The target is the FAD assembly factor SdhE from Alphaproteobacteria.

Target sequence: MGNSKEKKIKKLIFRSMHRGTKEMDIILGNFANKYLHNFSDDELNEFATILEIPDDILFNWYMKKSNIPEIYKTKILKLIMNFKVAS

Starting nanobody, numbered sequentially along the chain: QVQLAESGGGLVQPGGSLRLSCSASGGDFELFAMGWYRQAPGKQRELVASIFGIENVITNYADSVKGRFTISRDNVEKRVYLEMNNLKPEDTAVYYCNAFINKRDYWGQGTQVTVSS

In silico complex, binder last:
């Protein structure tokens, strides 16, 4: 699993921390640092897809300001939306 | 304006197959997230299958259709498909195409699938 998976994880952590909004950089960056090394390849792909979602949409879901459309409801998205930063 | 149009429904015997198609038109947009729902008489509309992501693609299926139904998408032609195999009477429903575009849900008009001997 060595180099290829580890490079993928490092790319995803970088993407998670460089979103363009401070709130989502913190939420997704801390999530990625905590969980990605334990994810399967399928779970990493799911996470990568979630990173394609615009920050304003993700943040509104995280803050419960809008409902998550059913077609977006996945295991990893649910895990992110319930993730508590550093407490 | 964004419009979704379903096709491919019909009457089929149990064990048969159908392929539903949904075309999206009416703008310059990416089809990031699309899905198929169905609604049987007297029941609530339920998600059957979904596909989302461009670079990395995720598919999900209702338990009742896993292994029998396959969702796929053509981003160039802006189409989504539902291949339905080994159809059962309980699959009888109106099937709706759904897309989430520019923070809004869009729905097709529905196509009837009837599985009966």
């Amino acid at each position: 699993m060595g180099n290829s998976k580890e490079k993928k994880i490092k790319k995803l952590i970088f993407r998670s921390m460089h979103r363009g909004t401070k709130e989502m950089d913190i939420i997704l960056g801390n999530f990625a640092n905590k969980y990605l090394h334990n994810f399967s390849d399928d779970e990493l792909n799911e996470f990568a897809t979630i990173l394609e979602i615009p920050d304003d949409i993700l943040f509104n879901w995280y803050m419960k300001k809008s409902n998550i459309p059913e077609i977006y409801k996945t295991k990893i998205l649910k895990l992110i939306m319930n993730f508590k930063v550093a407490s | 304006q964004v419009q979704l149009a379903e096709s491919g429904g019909g009457l089929v015997q149990p064990g048969g197959s159908l392929r539903l198609s949904c075309s999206a038109s009416g703008g310059d947009f990416e089809l990031f997230a699309m899905g198929w729902y169905r609604q049987a008489p007297g029941k609530q509309r339920e998600l059957v299958a979904s596909i989302f992501g461009i670079e990395n693609v995720i598919t999900n299926y209702a338990d009742s259709v896993k292994g029998r139904f396959t969702i796929s998408r053509d981003n160039v032609e802006k189409r989504v498909y539902l291949e339905m195999n080994n159809l059962k009477p309980e699959d009888t429903a109106v099937y709706y195409c759904n897309a989430f575009i520019n923070k809004r849900d869009y729905w097709g008009q529905g196509t009837q699938v009837t599985v009966s001997s």

All structures and binding effects here are computed predictions, not measurements.

## Variant 1

Does A33R, in the binder's CDR1, favour or disfavour binding to the target?

It is predicted to disfavour binding. Arginine puts a long, charged side chain in place of a methyl group, but neither design docks convincingly, so contacts cannot explain the loss. The starting nanobody remains the reference, the design against which variants are compared.

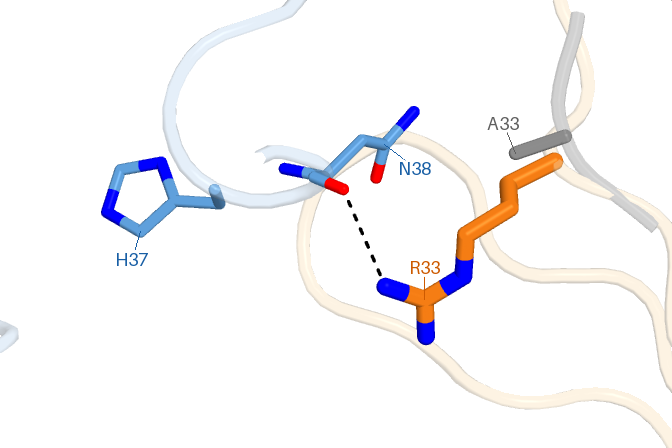
A33R near target H37 and N38, with the old binder overlaid on the new pose; close-ups show old side chains in gray, new ones in orange and target residues in blue. Only one of the repeated predictions is pictured each time, with dashes for its possible hydrogen bonds; the description keeps to bonds found in a majority of the models.

## Variant 2

Would the A33G/N56S variant bind less well than the reference?

No, it is predicted to bind better, and a credible pose emerges. In CDR1, G33 lightly brushes target I71 and Y72, while S56 in CDR2 hydrogen bonds to target T49. Smaller residues may let the loops approach the target, although neither substitution can be credited alone. This variant becomes the reference.

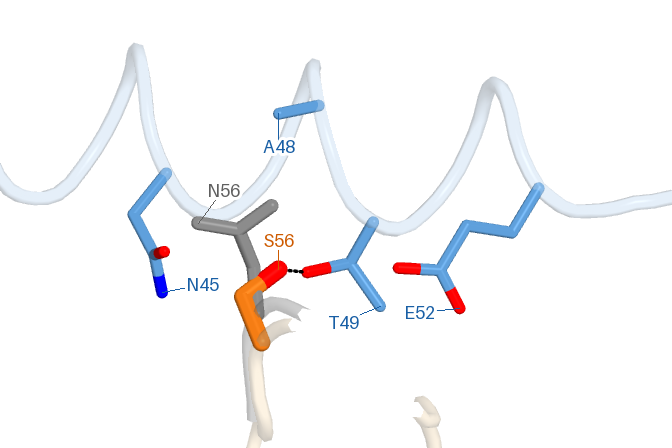
N56S with target N45, A48, T49 and E52.

## Variant 3

Does F32M/S50T/V57I weaken binding?

Yes, predicted binding falls sharply, and no reliable pose remains. In the reference, F32 of CDR1 rests against target E52, I53 and Y72. In CDR2, S50 touches target I71 and hydrogen bonds to its backbone, while V57 grazes target T49. Losing the ring or crowding either CDR2 site could be responsible.

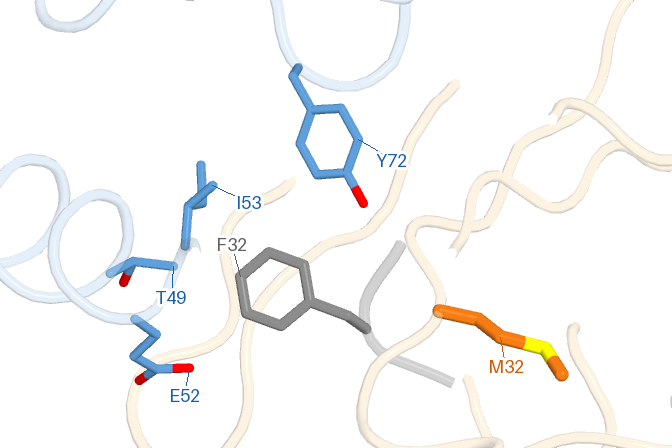
F32M overlaid on the earlier pose, with target T49, E52, I53 and Y72.

## Variant 4

Comment on whether G33A/G35L/V57S favours or disfavours binding.

It strongly disfavours binding in the prediction, and docking becomes uncertain. Both CDR1 glycines lie at the edge of contact with target I71, so added side chains may take up room it needs. Serine also replaces the CDR2 valine beside target T49, leaving the cause unresolved.

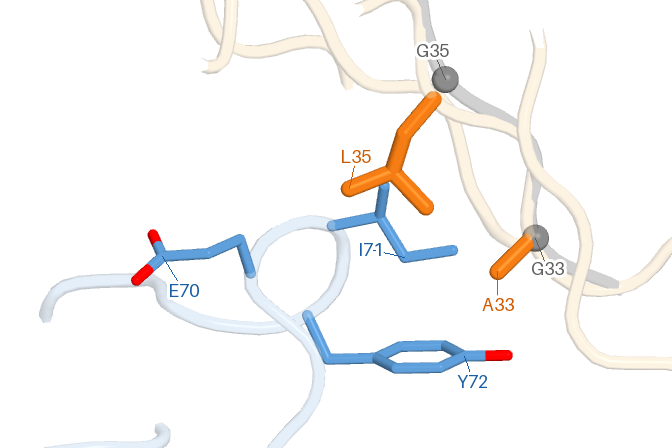
G33A and G35L overlaid on the earlier pose, with target E70, I71 and Y72.

## Variant 5

Would the F100Y variant, altered in CDR3, bind less well than the reference?

No, it is expected to bind about as well. Either ring lies against target P69 and Y72, and the added hydroxyl finds no hydrogen-bond partner on the target. Elsewhere, binder E55 trades a like-charge approach to target E52 for a packing contact, without evident benefit. The reference keeps F100.

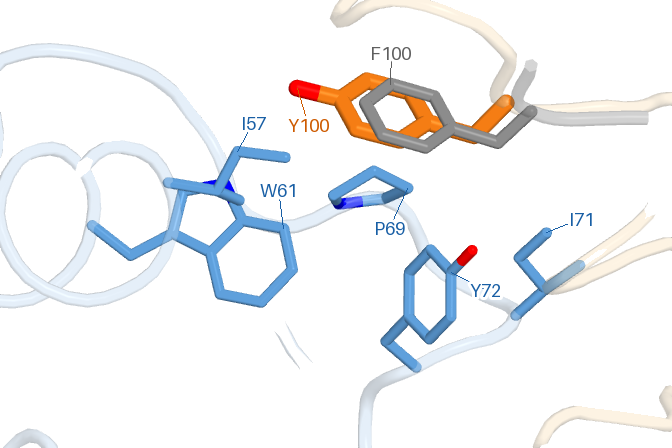
F100Y with target I57, W61, P69, I71 and Y72.

## Variant 6

Does G35F/G53T weaken binding?

Yes, the modelled loss is large, and the binder has no dependable placement. G35 of CDR1 previously skimmed target I71, and G53 of CDR2 skimmed target T49 and E52. A ring or a branched side chain may not fit these spaces, or may disturb a backbone shape that glycine permits.

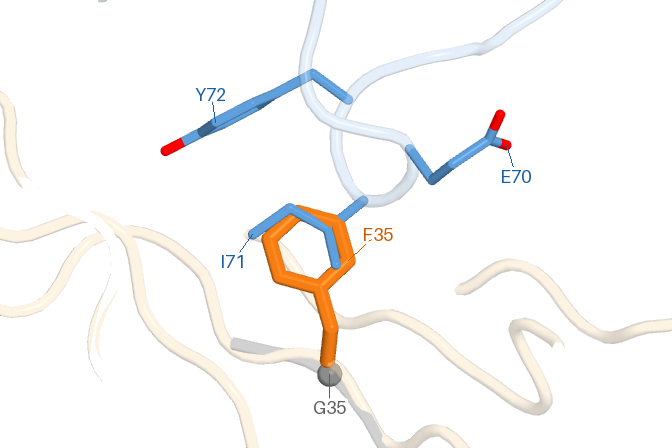
G35F overlaid on the earlier pose, with target E70, I71 and Y72.

## Variant 7

Is F32Y/K103F favourable or unfavourable for binding?

It is predicted to be unfavourable, with no trustworthy pose. K103 in CDR3 forms a salt bridge with target D56 and leans on target I57, and phenylalanine cannot supply that charge. Tyrosine meanwhile adds a hydroxyl to the CDR1 ring beside target E52, I53 and Y72. The lost salt bridge is a plausible cause, but is not tested alone.

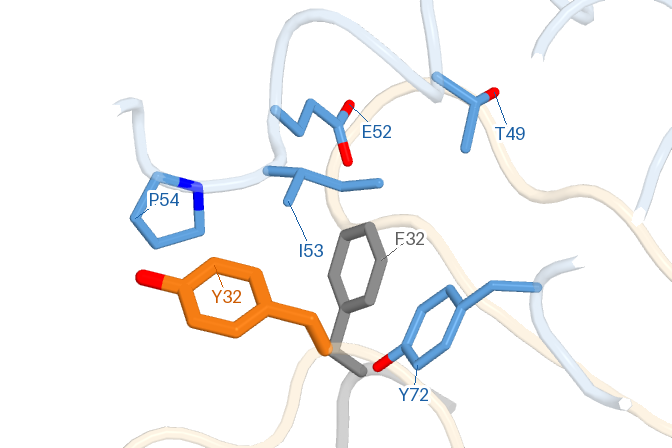
F32Y with target T49, E52, I53, P54 and Y72.

## Variant 8

Would the F52L variant, altered in CDR2, bind less well than the reference?

No, it should bind better, according to the prediction. Phenylalanine touches target T49, I71, Y72 and T74, whereas leucine keeps only I71 and Y72. However, binder S56 gains packing and a backbone hydrogen bond with target T49, and binder F100 reaches target W61. The smaller hydrophobic side chain probably lets its neighbours settle closer. F52L joins the reference.

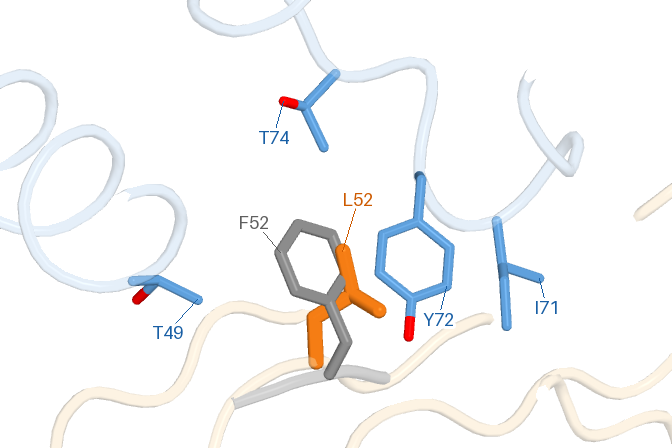
F52L with target T49, I71, Y72 and T74.

## Variant 9

Does F32P/S56N/I58M weaken binding?

No, it greatly strengthens predicted binding. In CDR2, the restored N56 keeps serine's packing against target A48 and T49 and its backbone hydrogen bonds to T49 and E52, and its amide appears to add a bond to E52. M58 retains isoleucine's contact with target E46 but exchanges T49 for T74.

In CDR1, proline gives up the ring's contacts with target T49, E52 and I53 and only grazes Y72, though it may stiffen the loop. The individual contributions are unknown, and all three substitutions pass into the reference.

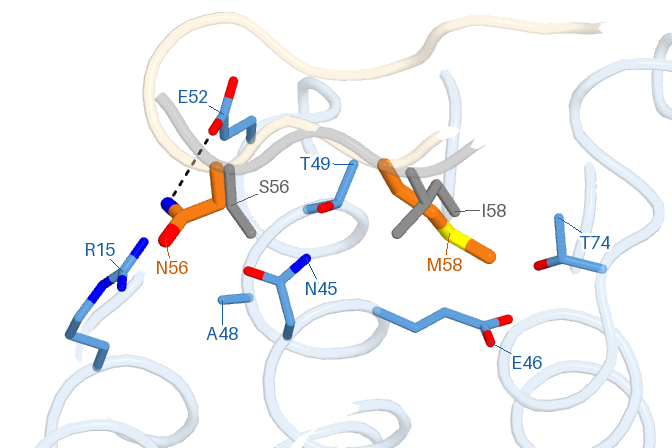
S56N and I58M with target R15, N45, E46, A48, T49, E52 and T74.

## Variant 10

Comment on whether F100Y favours or disfavours binding in this new background.

It does neither, as modelled. The CDR3 phenylalanine touches target W61, P69 and Y72, while tyrosine keeps only P69, and binder E30 comes near the like-charged target D56. These contacts do not explain why the change costs nothing evident. F100 stays.

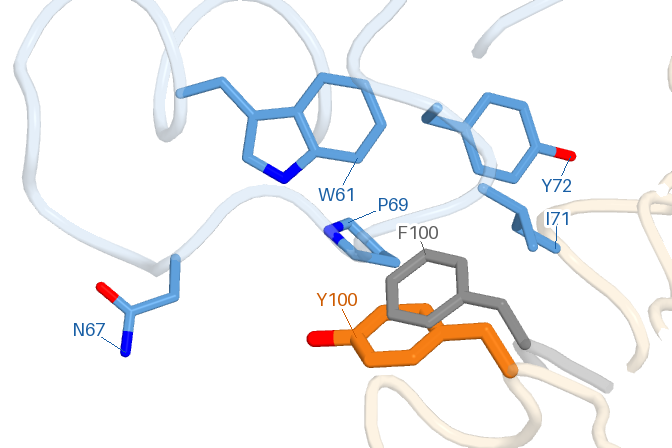
F100Y with target W61, N67, P69, I71 and Y72.

## Variant 11

Would the E55Q/N56R/N98R variant bind less well than the reference?

Yes, far less well by prediction, and its position on the target becomes unclear. In the reference, E55 and N56 of CDR2 both hydrogen bond to target E52, and N56 also fits against target A48 and T49. Arginine might seem suited to a glutamate, but could be too long here. N98R also puts bulk and charge in CDR3 near hydrophobic target I71, so the blame cannot be assigned.

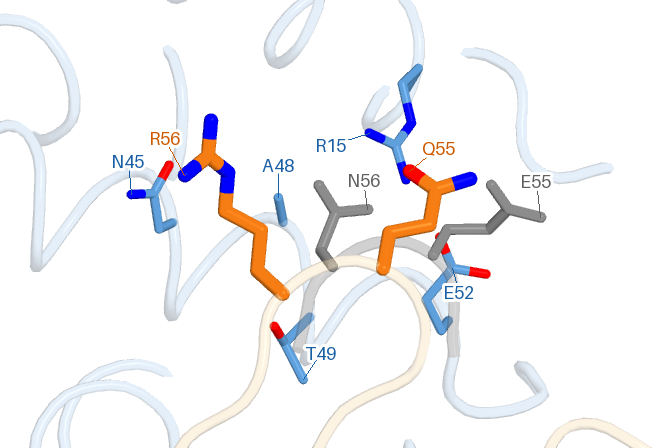
N56R and E55Q with target R15, N45, A48, T49 and E52.

## Variant 12

Does G35T/L52Y weaken binding?

Yes, predicted binding drops steeply, and no convincing complex forms. Both positions face target I71, with G35 of CDR1 just reaching it and L52 of CDR2 nestling against it and Y72. Both replacements are larger and carry a hydroxyl, which may crowd this hydrophobic patch.

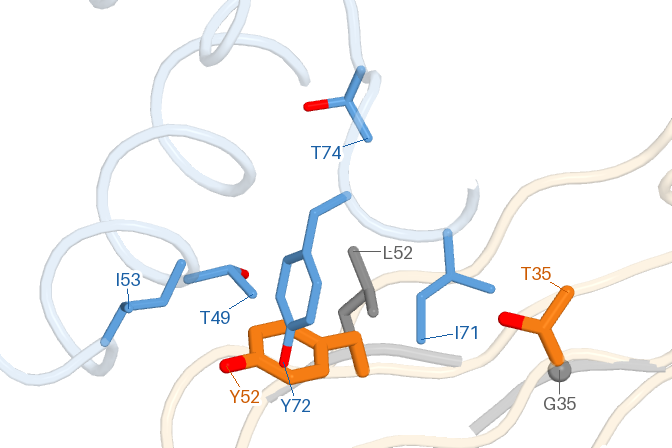
L52Y and G35T overlaid on the earlier pose, with target T49, I53, I71, Y72 and T74.

## Variant 13

Does G33L/G53F/V57I favour or disfavour binding?

It is computed to disfavour binding heavily, leaving the pose unresolved. G33 of CDR1 lies by target I71 and Y72, G53 of CDR2 by target T49 and E52, and V57 of CDR2 by T49. Each substitution adds bulk at a faint contact, so such contacts need not signal spare room.

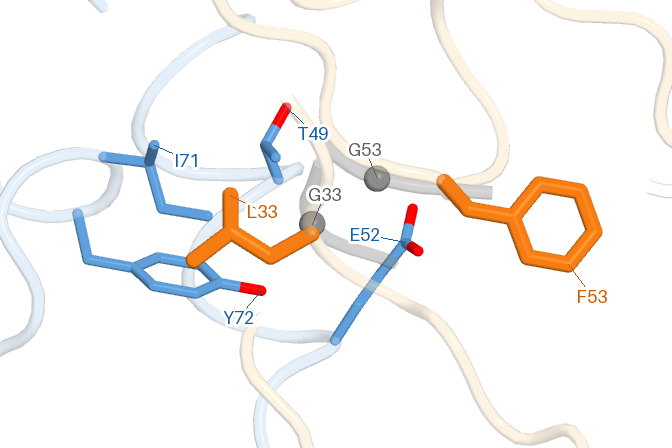
G33L and G53F overlaid on the earlier pose, with target T49, E52, I71 and Y72.

## Variant 14

Would the L52Q/I54L/M58Y variant, altered throughout CDR2, bind less well than the reference?

Yes, it is expected to bind much less well. Polar Q52 keeps target Y72 but loses I71, and L54 preserves the backbone hydrogen bond to target E52. Y58 gains a hydrogen bond to target E46 and shifts from T74 to T49. Meanwhile, binder N56 loses its hold on T49, and binder E55 its packing against E52. The new bond apparently cannot offset a poorer loop fit.

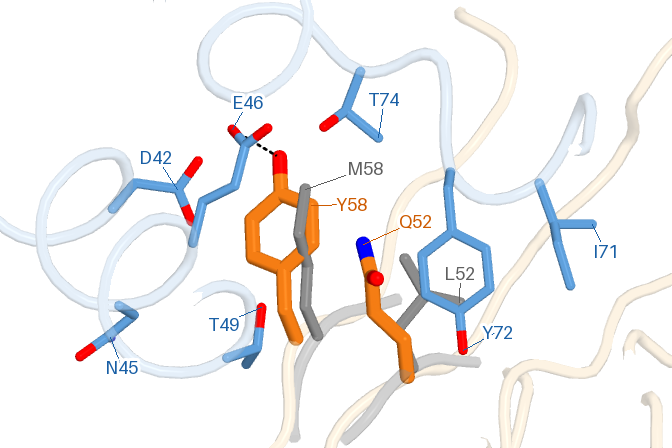
M58Y and L52Q with target D42, N45, E46, T49, I71, Y72 and T74.

## Variant 15

Does M34V/G53L/D105L weaken binding?

Yes, severely in the prediction, and the binder docks differently. Position 34 in CDR1 loses its slight contact with target I71, and position 53 in CDR2 moves from target T49 and E52 to the fringe of Y72. In CDR3, D105 grazed target P69, whereas L105 lies against E46 and T49. That new contact probably reflects displacement, perhaps caused by bulk at position 53.

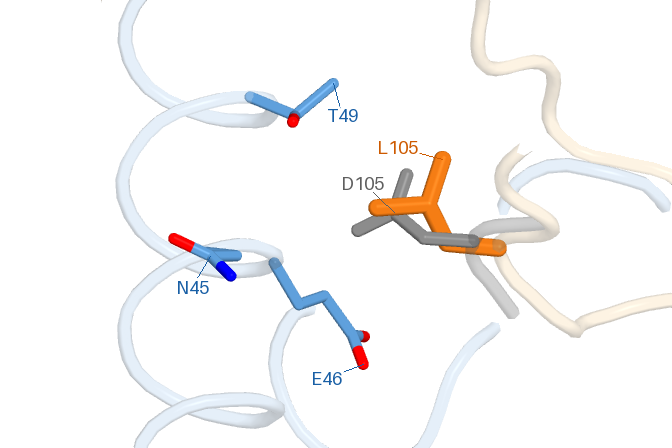
D105L with target N45, E46 and T49, with the old binder overlaid on the new pose.

## Variant 16

Comment on whether L52F/M58F, both in CDR2, favours or disfavours binding.

It strongly disfavours modelled binding. F52 keeps target Y72 and gains T49 and T74 but loses I71, while F58 keeps target E46 and exchanges T74 for T49. Binder N56 loses its backbone hydrogen bond to T49, and binder E55 its packing against target E52. The rings may crowd T49 and push the loop away, consistent with the earlier benefit of F52L.

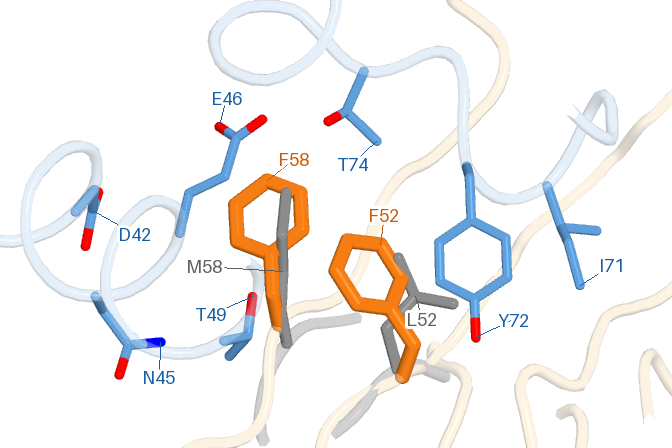
L52F and M58F with target D42, N45, E46, T49, I71, Y72 and T74.

## Variant 17

Would the S50V variant, altered in CDR2, bind less well than the reference?

Yes, predicted binding is weaker. Both serine and valine touch target I71, so the contacts do not explain the difference. Valine's branching may fit poorly, which would agree with the loss in the variant containing S50T. S50 is retained.

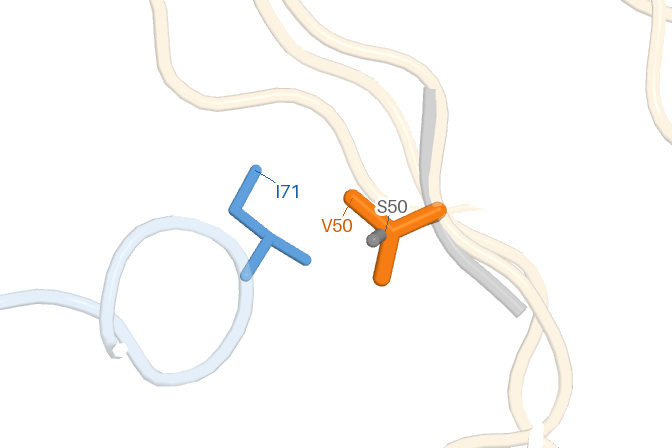
S50V with target I71.

## What the target asks of a binder

The best design overall is variant 9, which differs from the start by F32P/A33G/F52L/I58M. It is predicted to bind far better than the starting nanobody, with moderate confidence in the interface.

Final sequence: QVQLAESGGGLVQPGGSLRLSCSASGGDFELPGMGWYRQAPGKQRELVASILGIENVMTNYADSVKGRFTISRDNVEKRVYLEMNNLKPEDTAVYYCNAFINKRDYWGQGTQVTVSS

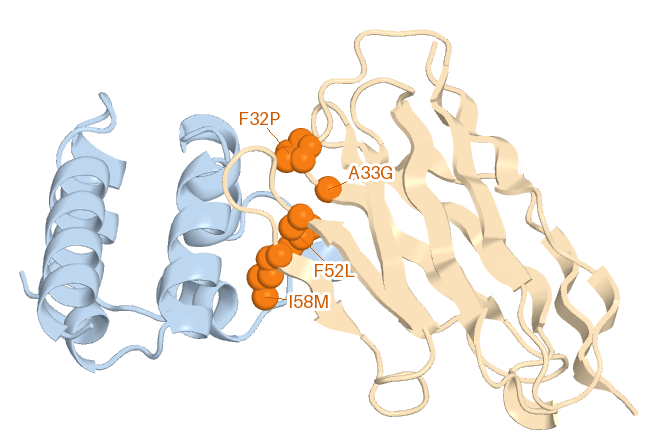
The whole final complex, with the target in pale blue, the binder in pale orange and side chains that differ from the start as orange spheres.

The predictions favour close hydrophobic cover for target I71 and Y72. Binder L52 touches both, with leucine preferred to phenylalanine, and framework Y37 and L47 lie against target E70 and I71. Small residues suit the surroundings: serine at binder position 50 and, on evidence from combined substitutions, glycine at 33 and 35.

Along the target helix bearing A48, T49 and E52, the predictions favour a closely fitted CDR2. Binder I54, E55 and N56 make backbone hydrogen bonds there, next to the compact G53, while flexible M58 spans target E46 and T74. In CDR3, phenylalanine and tyrosine serve about equally at position 100 beside target P69, and the positive K103 complements target D56.

The changes to avoid are added bulk at binder positions 33, 35 and 53, branching at 50, rings at 52 and 58, and loss of the charge at 103. Most of these warnings come from combined substitutions, so they are less certain than the predicted preferences for L52 and S50.